Mutating a minibinder against a Pleosporales cupin protein

The target was a cupin type-2 domain-containing protein from Pleosporales, possibly one domain of it: MTIHERPPCTPVEGILMRIFIDDSQPASSPAHRWTETTWEGKGKLFKVPLHWHQYHDEFITVLEGEMDVYHDDEWKRVTPNDGTLFVKRTTVHGFTGVPGVKVVFKEAINPDGDYKEAFFRDMGQQNPPGFWLVMRAFYDWDVAISLGRWSPKWLDSLFITVLGGIAKMLAPPKLVEAELPK

The starting binder had 64 residues: GDRFEGYSNALDMIEAFQIAFDAVEEGDDDAEEIIDEAERYFAENFPELLFLVPFLRELLRLKR

In silico complex, binder last:
Amino acid sequence: MTIHERPPCTPVEGILMRIFIDDSQPASSPAHRWTETTWEGKGKLFKVPLHWHQYHDEFITVLEGEMDVYHDDEWKRVTPNDGTLFVKRTTVHGFTGVPGVKVVFKEAINPDGDYKEAFFRDMGQQNPPGFWLVMRAFYDWDVAISLGRWSPKWLDSLFITVLGGIAKMLAPPKLVEAELPK
Amino acid sequence: GDRFEGYSNALDMIEAFQIAFDAVEEGDDDAEEIIDEAERYFAENFPELLFLVPFLRELLRLKR
């Protein structure tokens, strides 16, 4: 079989992330590696705060159920019928589940790599992750916090660079690829 | 109640800061109240972030 699954992870309580590799696809393709994230619609509401990435794009596809996605300066209800959303690098985005509604969504990145998995496993070194681990992981894995809907990107970058720089002295060290589960 | 009731973890903290920052940036009439609520939340849960409160207050002053 050309598609195989790496060990799953739980980035935060109530969220299951499955990680897939399709060996039939070139490593340069966003179809080579992806995650499928599940929230069962129960417990603490699934939220990903508004953020952006300097160096990678994301492809987001809701496979089952629905969730709200912030993209193009507005919140949109996204379902499987909407197909794949392309989130170009530097575009502010975030997610909010719908209370009581299970959602499964796929996420792939460009350029391809294992750094999405590495990011979530790095952040999972503490459960729940403490503030300095979050800042260090965001800094190390190309995640900038959107301070406000209209904050300039340079201010967002300054924020995460300063706090991430401090966090490298206070938080557990970055997990490297060789330390990921096999 | 408090806007940040139920907030608990570091990701909630990020959202709380974003809410306060947006209120200032958009000139929300409640911006000062939102900053006060965020300050209480940070003091109770993330005191290492209290240094951000003077920044928010100065930004609000400059917007007025």

The site on the target combined a hydrophobic helical surface, including Phe131, Val134, Met135, Phe138 and Phe159, with loops carrying Lys44, Lys47, Pro49 and the stretch from Ile145 to Ser151. The binder met it mainly with its first helix. Nothing was tested at the bench, so every structure and every effect on binding is a model's prediction. Each trial mutated the template, meaning the best binder so far, and was compared with it.

Trial 1. Methionine 13, which rested against target Phe131 from the first helix, was changed to leucine. This binder was predicted to outperform the template. Leu13 kept the same partner, while binder Glu48 lost touch with target Trp132. The less flexible leucine may have covered the aromatic ring at a smaller cost in freedom of motion. The mutation was carried forward.

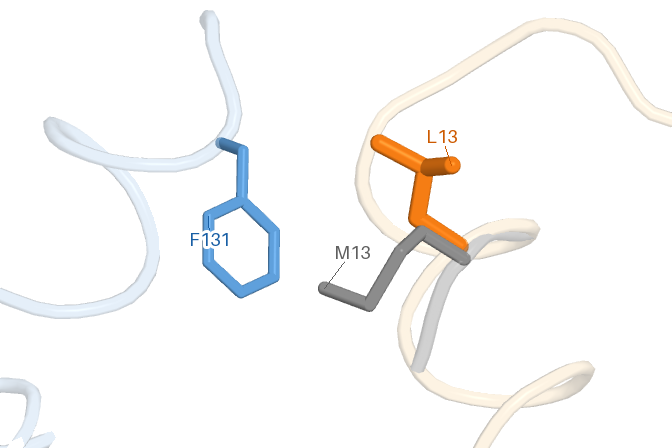
Methionine 13 to leucine beside target Phe131, with the old side chain gray, the new one orange and target residues blue. Only one of the repeated predictions is pictured each time, with dashes for its possible hydrogen bonds; the text goes by what most predictions agree on, which may be fewer bonds.

Trial 2. Two first-helix mutations came together: aspartate 12 to leucine and phenylalanine 21 to methionine. Asp12 had formed a salt bridge with target Lys44, and Phe21 had lain against target Leu147 and Gly148. Predicted binding moved sharply downward. Leu12 leaned on target Lys47 instead, and Met21 only grazed the loop. Losing either the charge pair or the broad ring could have been responsible.

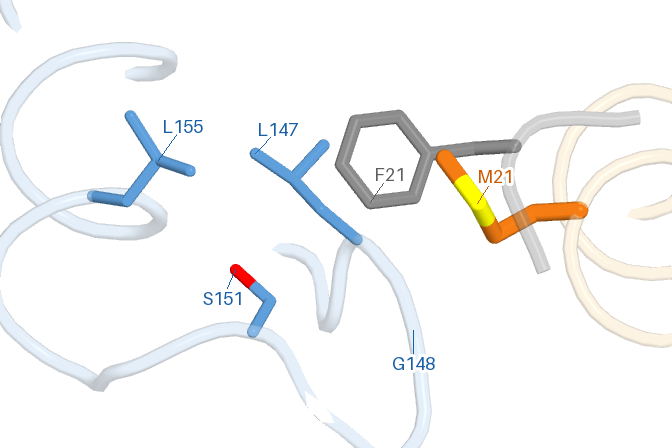
Phenylalanine 21 to methionine, with target Leu147, Gly148, Ser151 and Leu155.

Trial 3. Asparagine 9, a loop residue that brushed target Lys44, was changed to arginine, and phenylalanine 21, on target Leu147 and Gly148, to leucine. With these introduced, computed affinity fell steeply. Arg9 hydrogen-bonded to the backbone of target Leu45 but brought a positive charge close to Lys44. Leu21 kept only Leu147, and binder Asp22 lost its hydrogen bond to the backbone of target Arg149. Both repulsion and a looser hold on the loop were plausible causes.

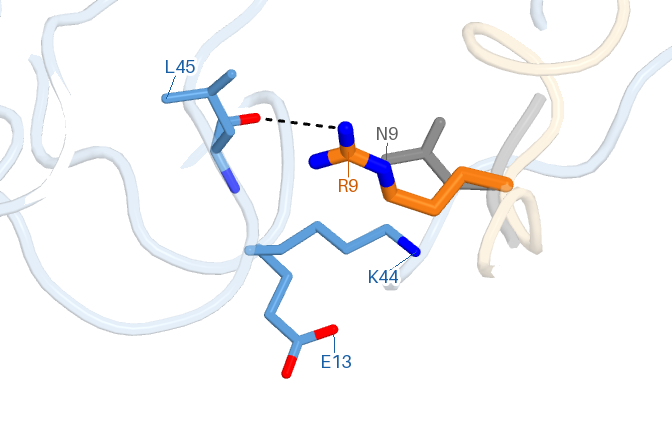
Asparagine 9 to arginine, with target Glu13, Lys44 and Leu45.

Trial 4. The mutations were alanine 10 to lysine and glutamate 15 to arginine, both in the first helix. Ala10 had sat against target Phe131 and Val134, and Glu15 had paired with target Lys47. In this variant, the modelled association was far weaker than in the template. No reliable pose emerged, so new contacts could not be read. A charge on a hydrophobic patch and an arginine facing a lysine could each have hurt.

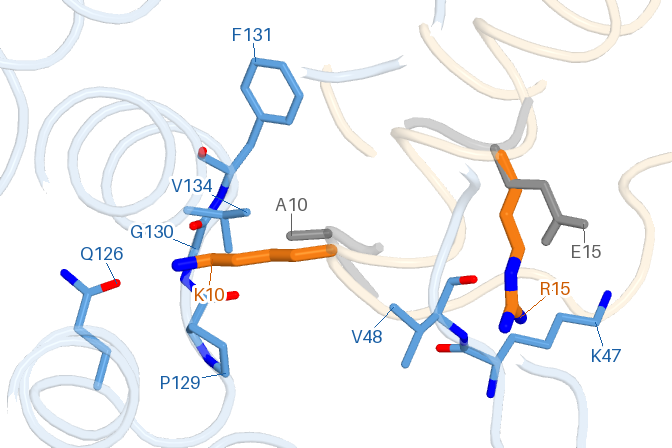
Alanine 10 to lysine and glutamate 15 to arginine, laid onto the template's pose near target Lys47, Phe131 and Val134.

Trial 5. Glutamine 18 was changed to asparagine. From the first helix, it had hydrogen-bonded to the backbones of target Leu50 and Ser146 and touched Ile145. The predicted outcome was a large loss of affinity, and the binder could not be placed with confidence. Asparagine offers the same amide on a chain one carbon shorter, so it probably could not reach both backbone partners.

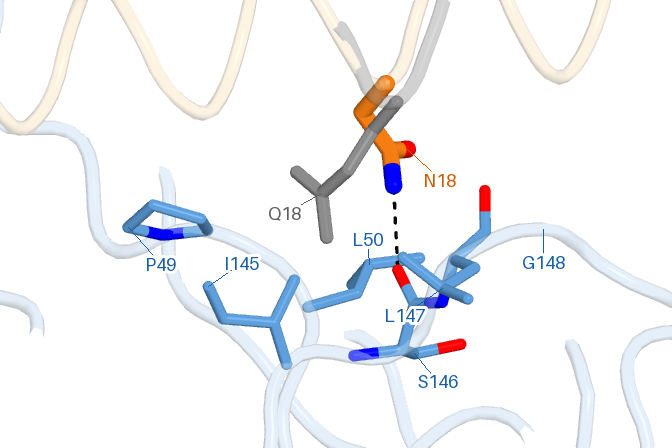
Glutamine 18 to asparagine, with target Leu50, Ile145 and Ser146.

Trial 6. Serine 8, a loop residue just within reach of target Lys44, was changed to aspartate. Expected affinity was essentially preserved. Asp8 made a salt bridge with Lys44, while binder Phe46 came off target Phe131. Exposed charge pairs often add little, because water already satisfies both partners, and that may have applied here. The template kept its serine.

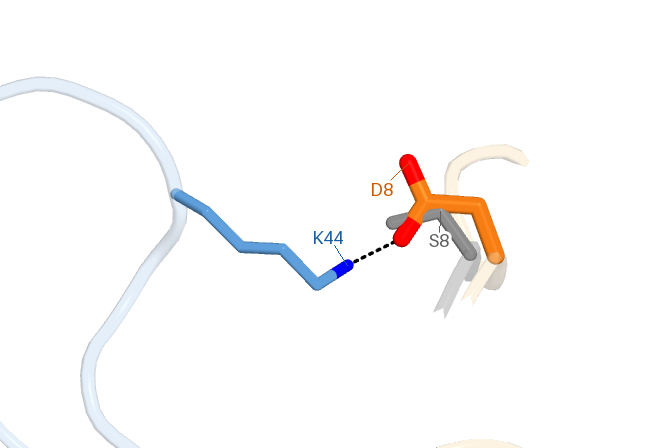
Serine 8 to aspartate beside target Lys44.

Trial 7. Alanine 10, on target Phe131 and Val134, was changed to valine, and leucine 49, a loop residue on target Phe131 and Trp132, to glutamine. The binder carrying both was predicted to bind better than the template. Val10 added target Gly130 to its partners, whereas Gln49 kept only Phe131. Binder Phe51 gained contact with target Phe131 and Leu163, and binder Phe21 with target Ser151. Valine may have filled a small gap, but neither mutation was tried alone, so the credit stayed with the pair. Both were carried forward.

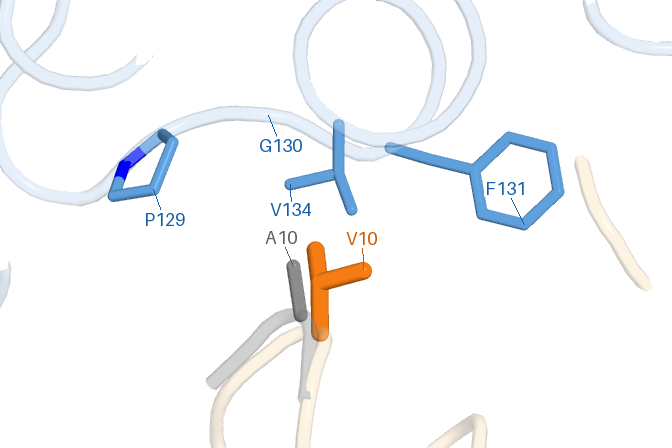
Alanine 10 to valine, with target Pro129, Gly130, Phe131 and Val134.

Trial 8. Glutamate 26, a first-helix residue that skimmed target Arg149 and Trp150, was changed to aspartate. Predicted binding showed no clear movement. Asp26 formed a salt bridge with Arg149, but as in trial 6, a charge pair at the edge seemed to be worth little. The template was unchanged.

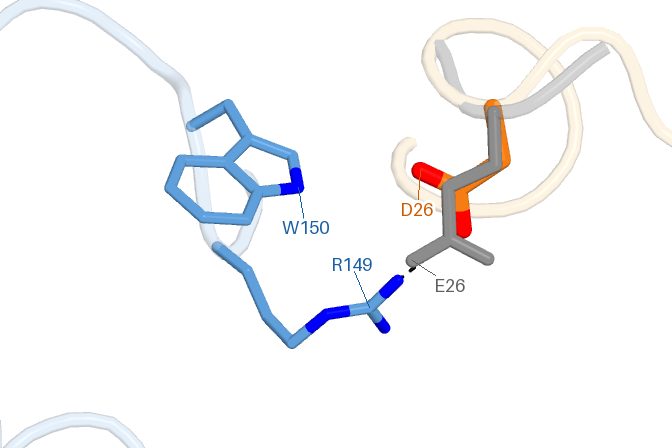
Glutamate 26 to aspartate, with target Arg149 and Trp150.

Trial 9. Glutamine 49, resting on target Phe131, was changed to alanine. With this mutation introduced, computed affinity held about steady. Ala49 still touched Phe131, and binder Glu48 joined it there. The glutamine's amide therefore appeared dispensable, although the template retained it.

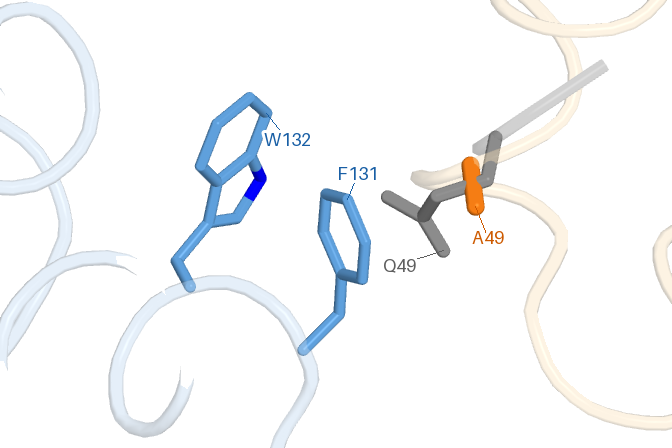
Glutamine 49 to alanine, with target Phe131 and Trp132.

Trial 10. Asparagine 9, at the fringe of target Lys44, was changed to tyrosine, and valine 10, on target Gly130, Phe131 and Val134, to isoleucine. This variant's modelled hold on the target was much weaker than the template's. Tyr9 lay against Lys44, and Ile10 exchanged Gly130 for target Pro129. Either larger side chain might have crowded this end of the helix, though the contacts alone did not explain the drop.

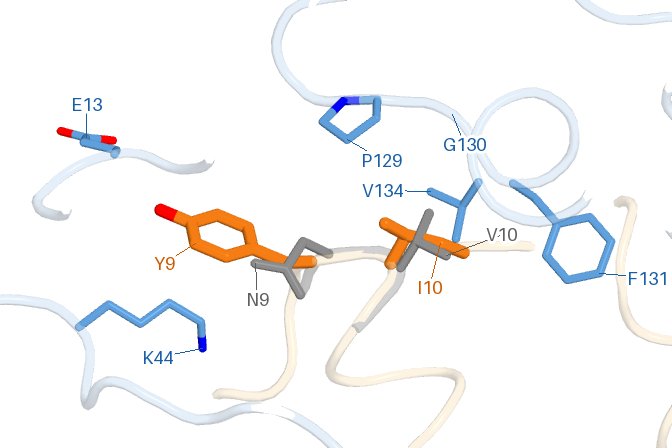
Asparagine 9 to tyrosine and valine 10 to isoleucine, with target Lys44, Pro129, Gly130, Phe131 and Val134.

Trial 11. Leucine 11, which covered target Pro49 from the first helix, was changed to asparagine. The prediction was a loss of affinity. Asn11 stayed on Pro49 and hydrogen-bonded to the backbone of target Lys47, but binder Phe21 and Phe51 each lost some contact. The new bond probably did not repay the loss of a hydrophobic cover for the proline ring.

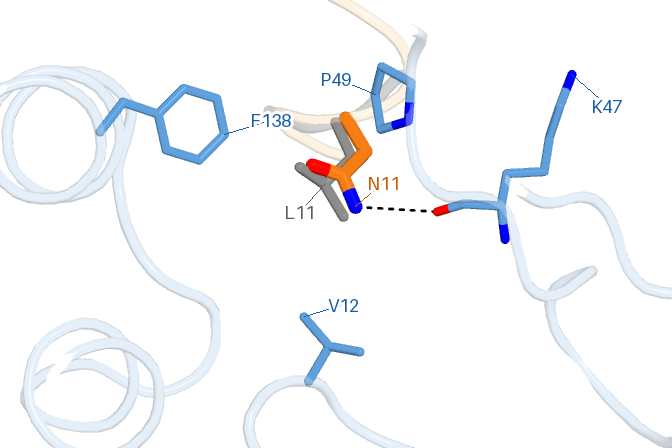
Leucine 11 to asparagine, with target Val12, Lys47, Pro49 and Phe138.

Trial 12. Two loop mutations were combined: aspartate 28 to glutamate and glutamine 49 to serine. Asp28 had no lasting contact with the target, while Gln49 touched target Phe131. Expected affinity stayed about where it was. Glu28 remained out of contact and Ser49 still met Phe131, again suggesting that position 49 tolerated small side chains. Neither mutation was kept.

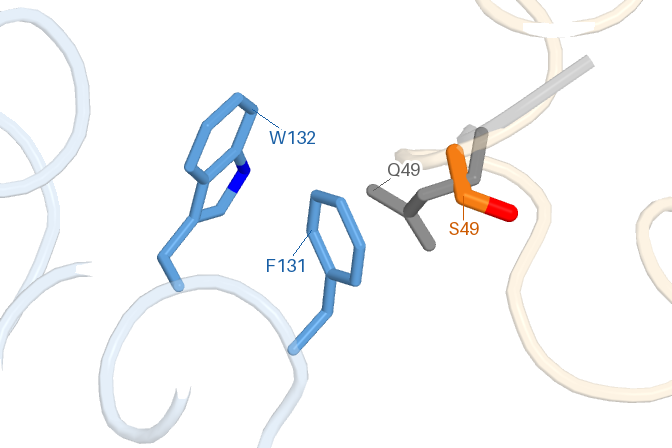
Glutamine 49 to serine, with target Phe131 and Trp132.

Trial 13. Isoleucine 14 was changed to methionine, and glutamate 15 to alanine. Ile14 had nestled among target Pro49, Met135, Phe138 and Ile145, and Glu15 had made the salt bridge with target Lys47. This binder was predicted to fall far short of the template. Met14 no longer met Phe138, and Ala15 scarcely reached Lys47. A poorer fit in the hydrophobic pocket, the missing charge pair, or both may have been to blame.

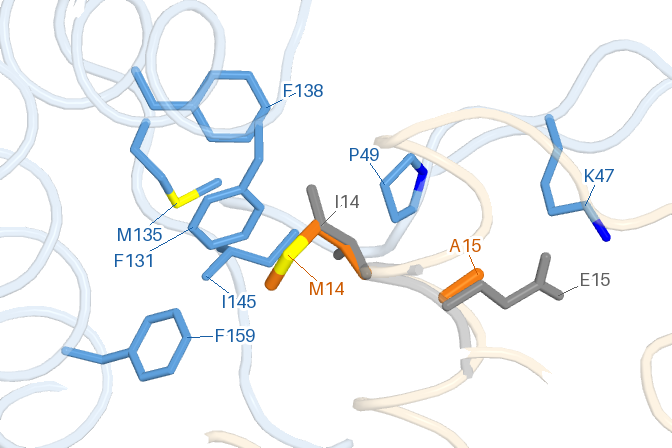
Isoleucine 14 to methionine and glutamate 15 to alanine, with target Lys47, Pro49, Met135, Phe138 and Ile145.

Trial 14. The mutations were valine 10 to methionine and, in the third helix, phenylalanine 51 to tryptophan. Val10 had touched target Gly130, Phe131 and Val134, and Phe51 target Phe131, Trp132 and Leu163. Predicted binding turned strongly downward. Met10 kept valine's partners, but Trp51 lost Trp132, and binder Leu52 left target Phe159. Extra bulk at either position may have disturbed how the helices sat.

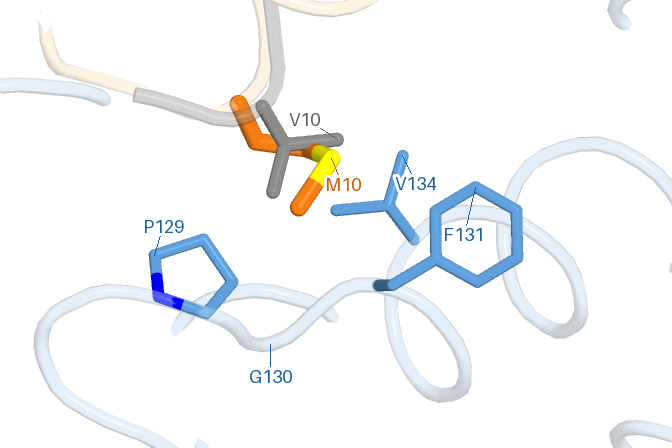
Valine 10 to methionine, with target Pro129, Gly130, Phe131 and Val134.

Trial 15. Asparagine 9, lightly touching target Lys44, was changed to glutamate. Computed affinity fell. Glu9 only brushed target Lys44 and Pro128 and formed no salt bridge. Binder Ile14 lost target Met135, and binder Phe17 lost target Phe159. Arginine, tyrosine and glutamate here had all appeared in variants predicted to be weaker, hinting that asparagine's size or its backbone preferences mattered more than charge.

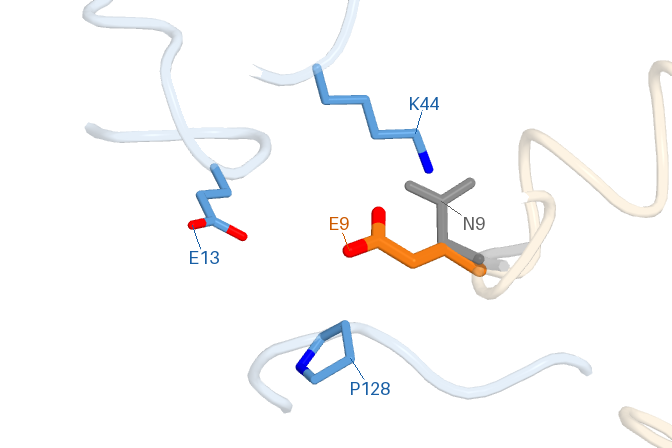
Asparagine 9 to glutamate, with target Glu13, Lys44 and Pro128.

Trial 16. Glutamate 15, the salt-bridge partner of target Lys47, was changed to lysine. In this variant, modelled binding was weaker than in the template. Lys15 left Lys47 and made only glancing contact with target Trp75. Taken with the arginine and alanine variants, this single mutation suggested that the position benefited from a negative charge.

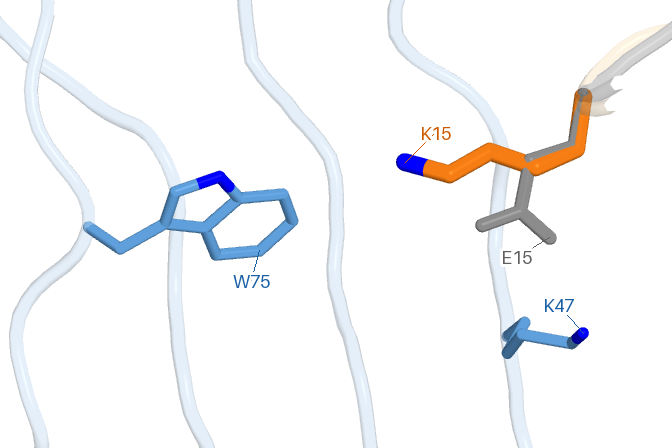
Glutamate 15 to lysine, with target Lys47 and Trp75.

Trial 17. Valine 10, on target Gly130, Phe131 and Val134, was changed to arginine. Glutamine 18, bonded to the backbones of target Leu50 and Ser146, was changed to methionine. A large loss of affinity was predicted, with no trustworthy pose. Arginine is long and charged for a hydrophobic patch, and methionine cannot replace an amide's hydrogen bonds, so either might have sufficed.

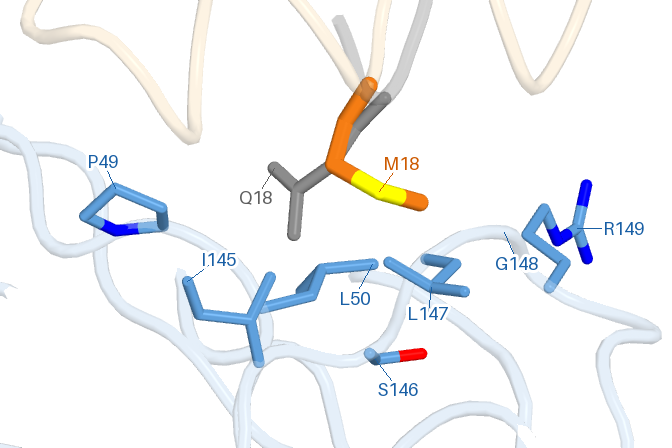
Glutamine 18 to methionine, laid onto the template's pose near target Leu50, Ile145 and Ser146.

Trial 18. Valine 10, against target Gly130, Phe131 and Val134, was changed to leucine. Expected affinity dropped steeply, and the model settled on no dependable pose. Since leucine is also hydrophobic, size or shape was the likely problem. That reading fitted the variants carrying isoleucine, methionine, lysine and arginine here, all larger than valine, although each came with a second mutation.

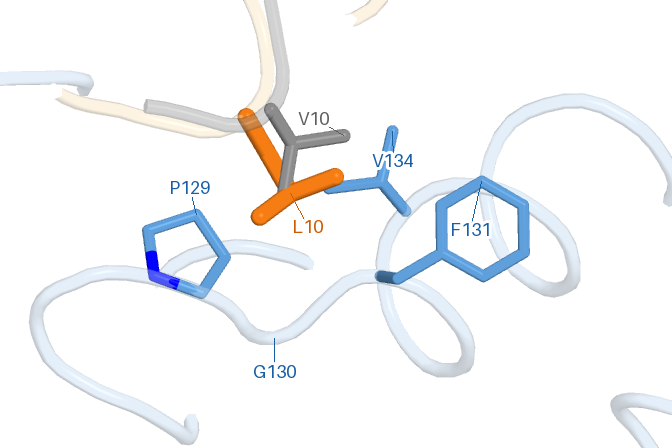
Valine 10 to leucine, with target Pro129, Gly130, Phe131 and Val134.

The best design overall was the template from trial 7, carrying alanine 10 to valine, methionine 13 to leucine and leucine 49 to glutamine. It had a confidently modelled interface and was predicted to bind far better than the starting binder.

Its sequence was: GDRFEGYSNVLDLIEAFQIAFDAVEEGDDDAEEIIDEAERYFAENFPEQLFLVPFLRELLRLKR

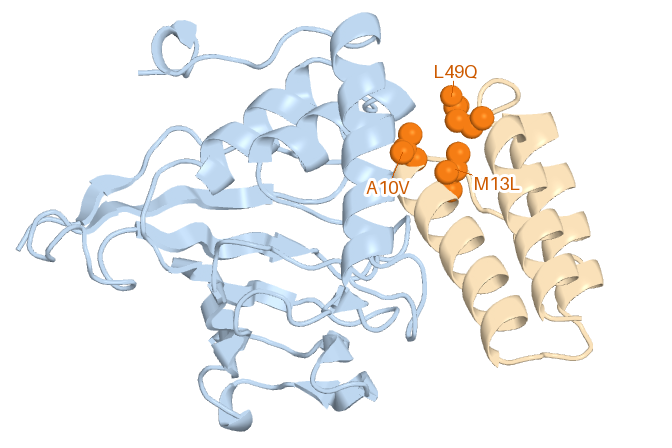
The whole final complex, with the target pale blue, the binder pale orange and side chains that differ from the start as orange spheres.

For this target, the predictions favored closely fitted hydrophobic side chains along the binder's first helix: one no larger than valine at position 10, leucine at 11 against target Pro49, and leucine at 13 against target Phe131. Binder Ile14, Phe21 and Phe51 also seemed worth keeping, though they were only replaced in paired mutations. Binder Phe17 and Leu52, both on target Phe159, completed this surface but were never varied.

Among polar positions, the predictions favored glutamine at 18, long enough to reach the target's backbone, an acid at 15 facing target Lys47, and asparagine at 9. Binder Asp12 paired with target Lys44, but its contribution was not isolated. Position 49 accepted glutamine, alanine or serine, and added salt bridges from positions 8 and 26 brought no clear predicted gain. The changes to avoid were extra bulk at 10, a shorter amide at 18, a polar replacement at 11, and positive charge facing the target's lysines.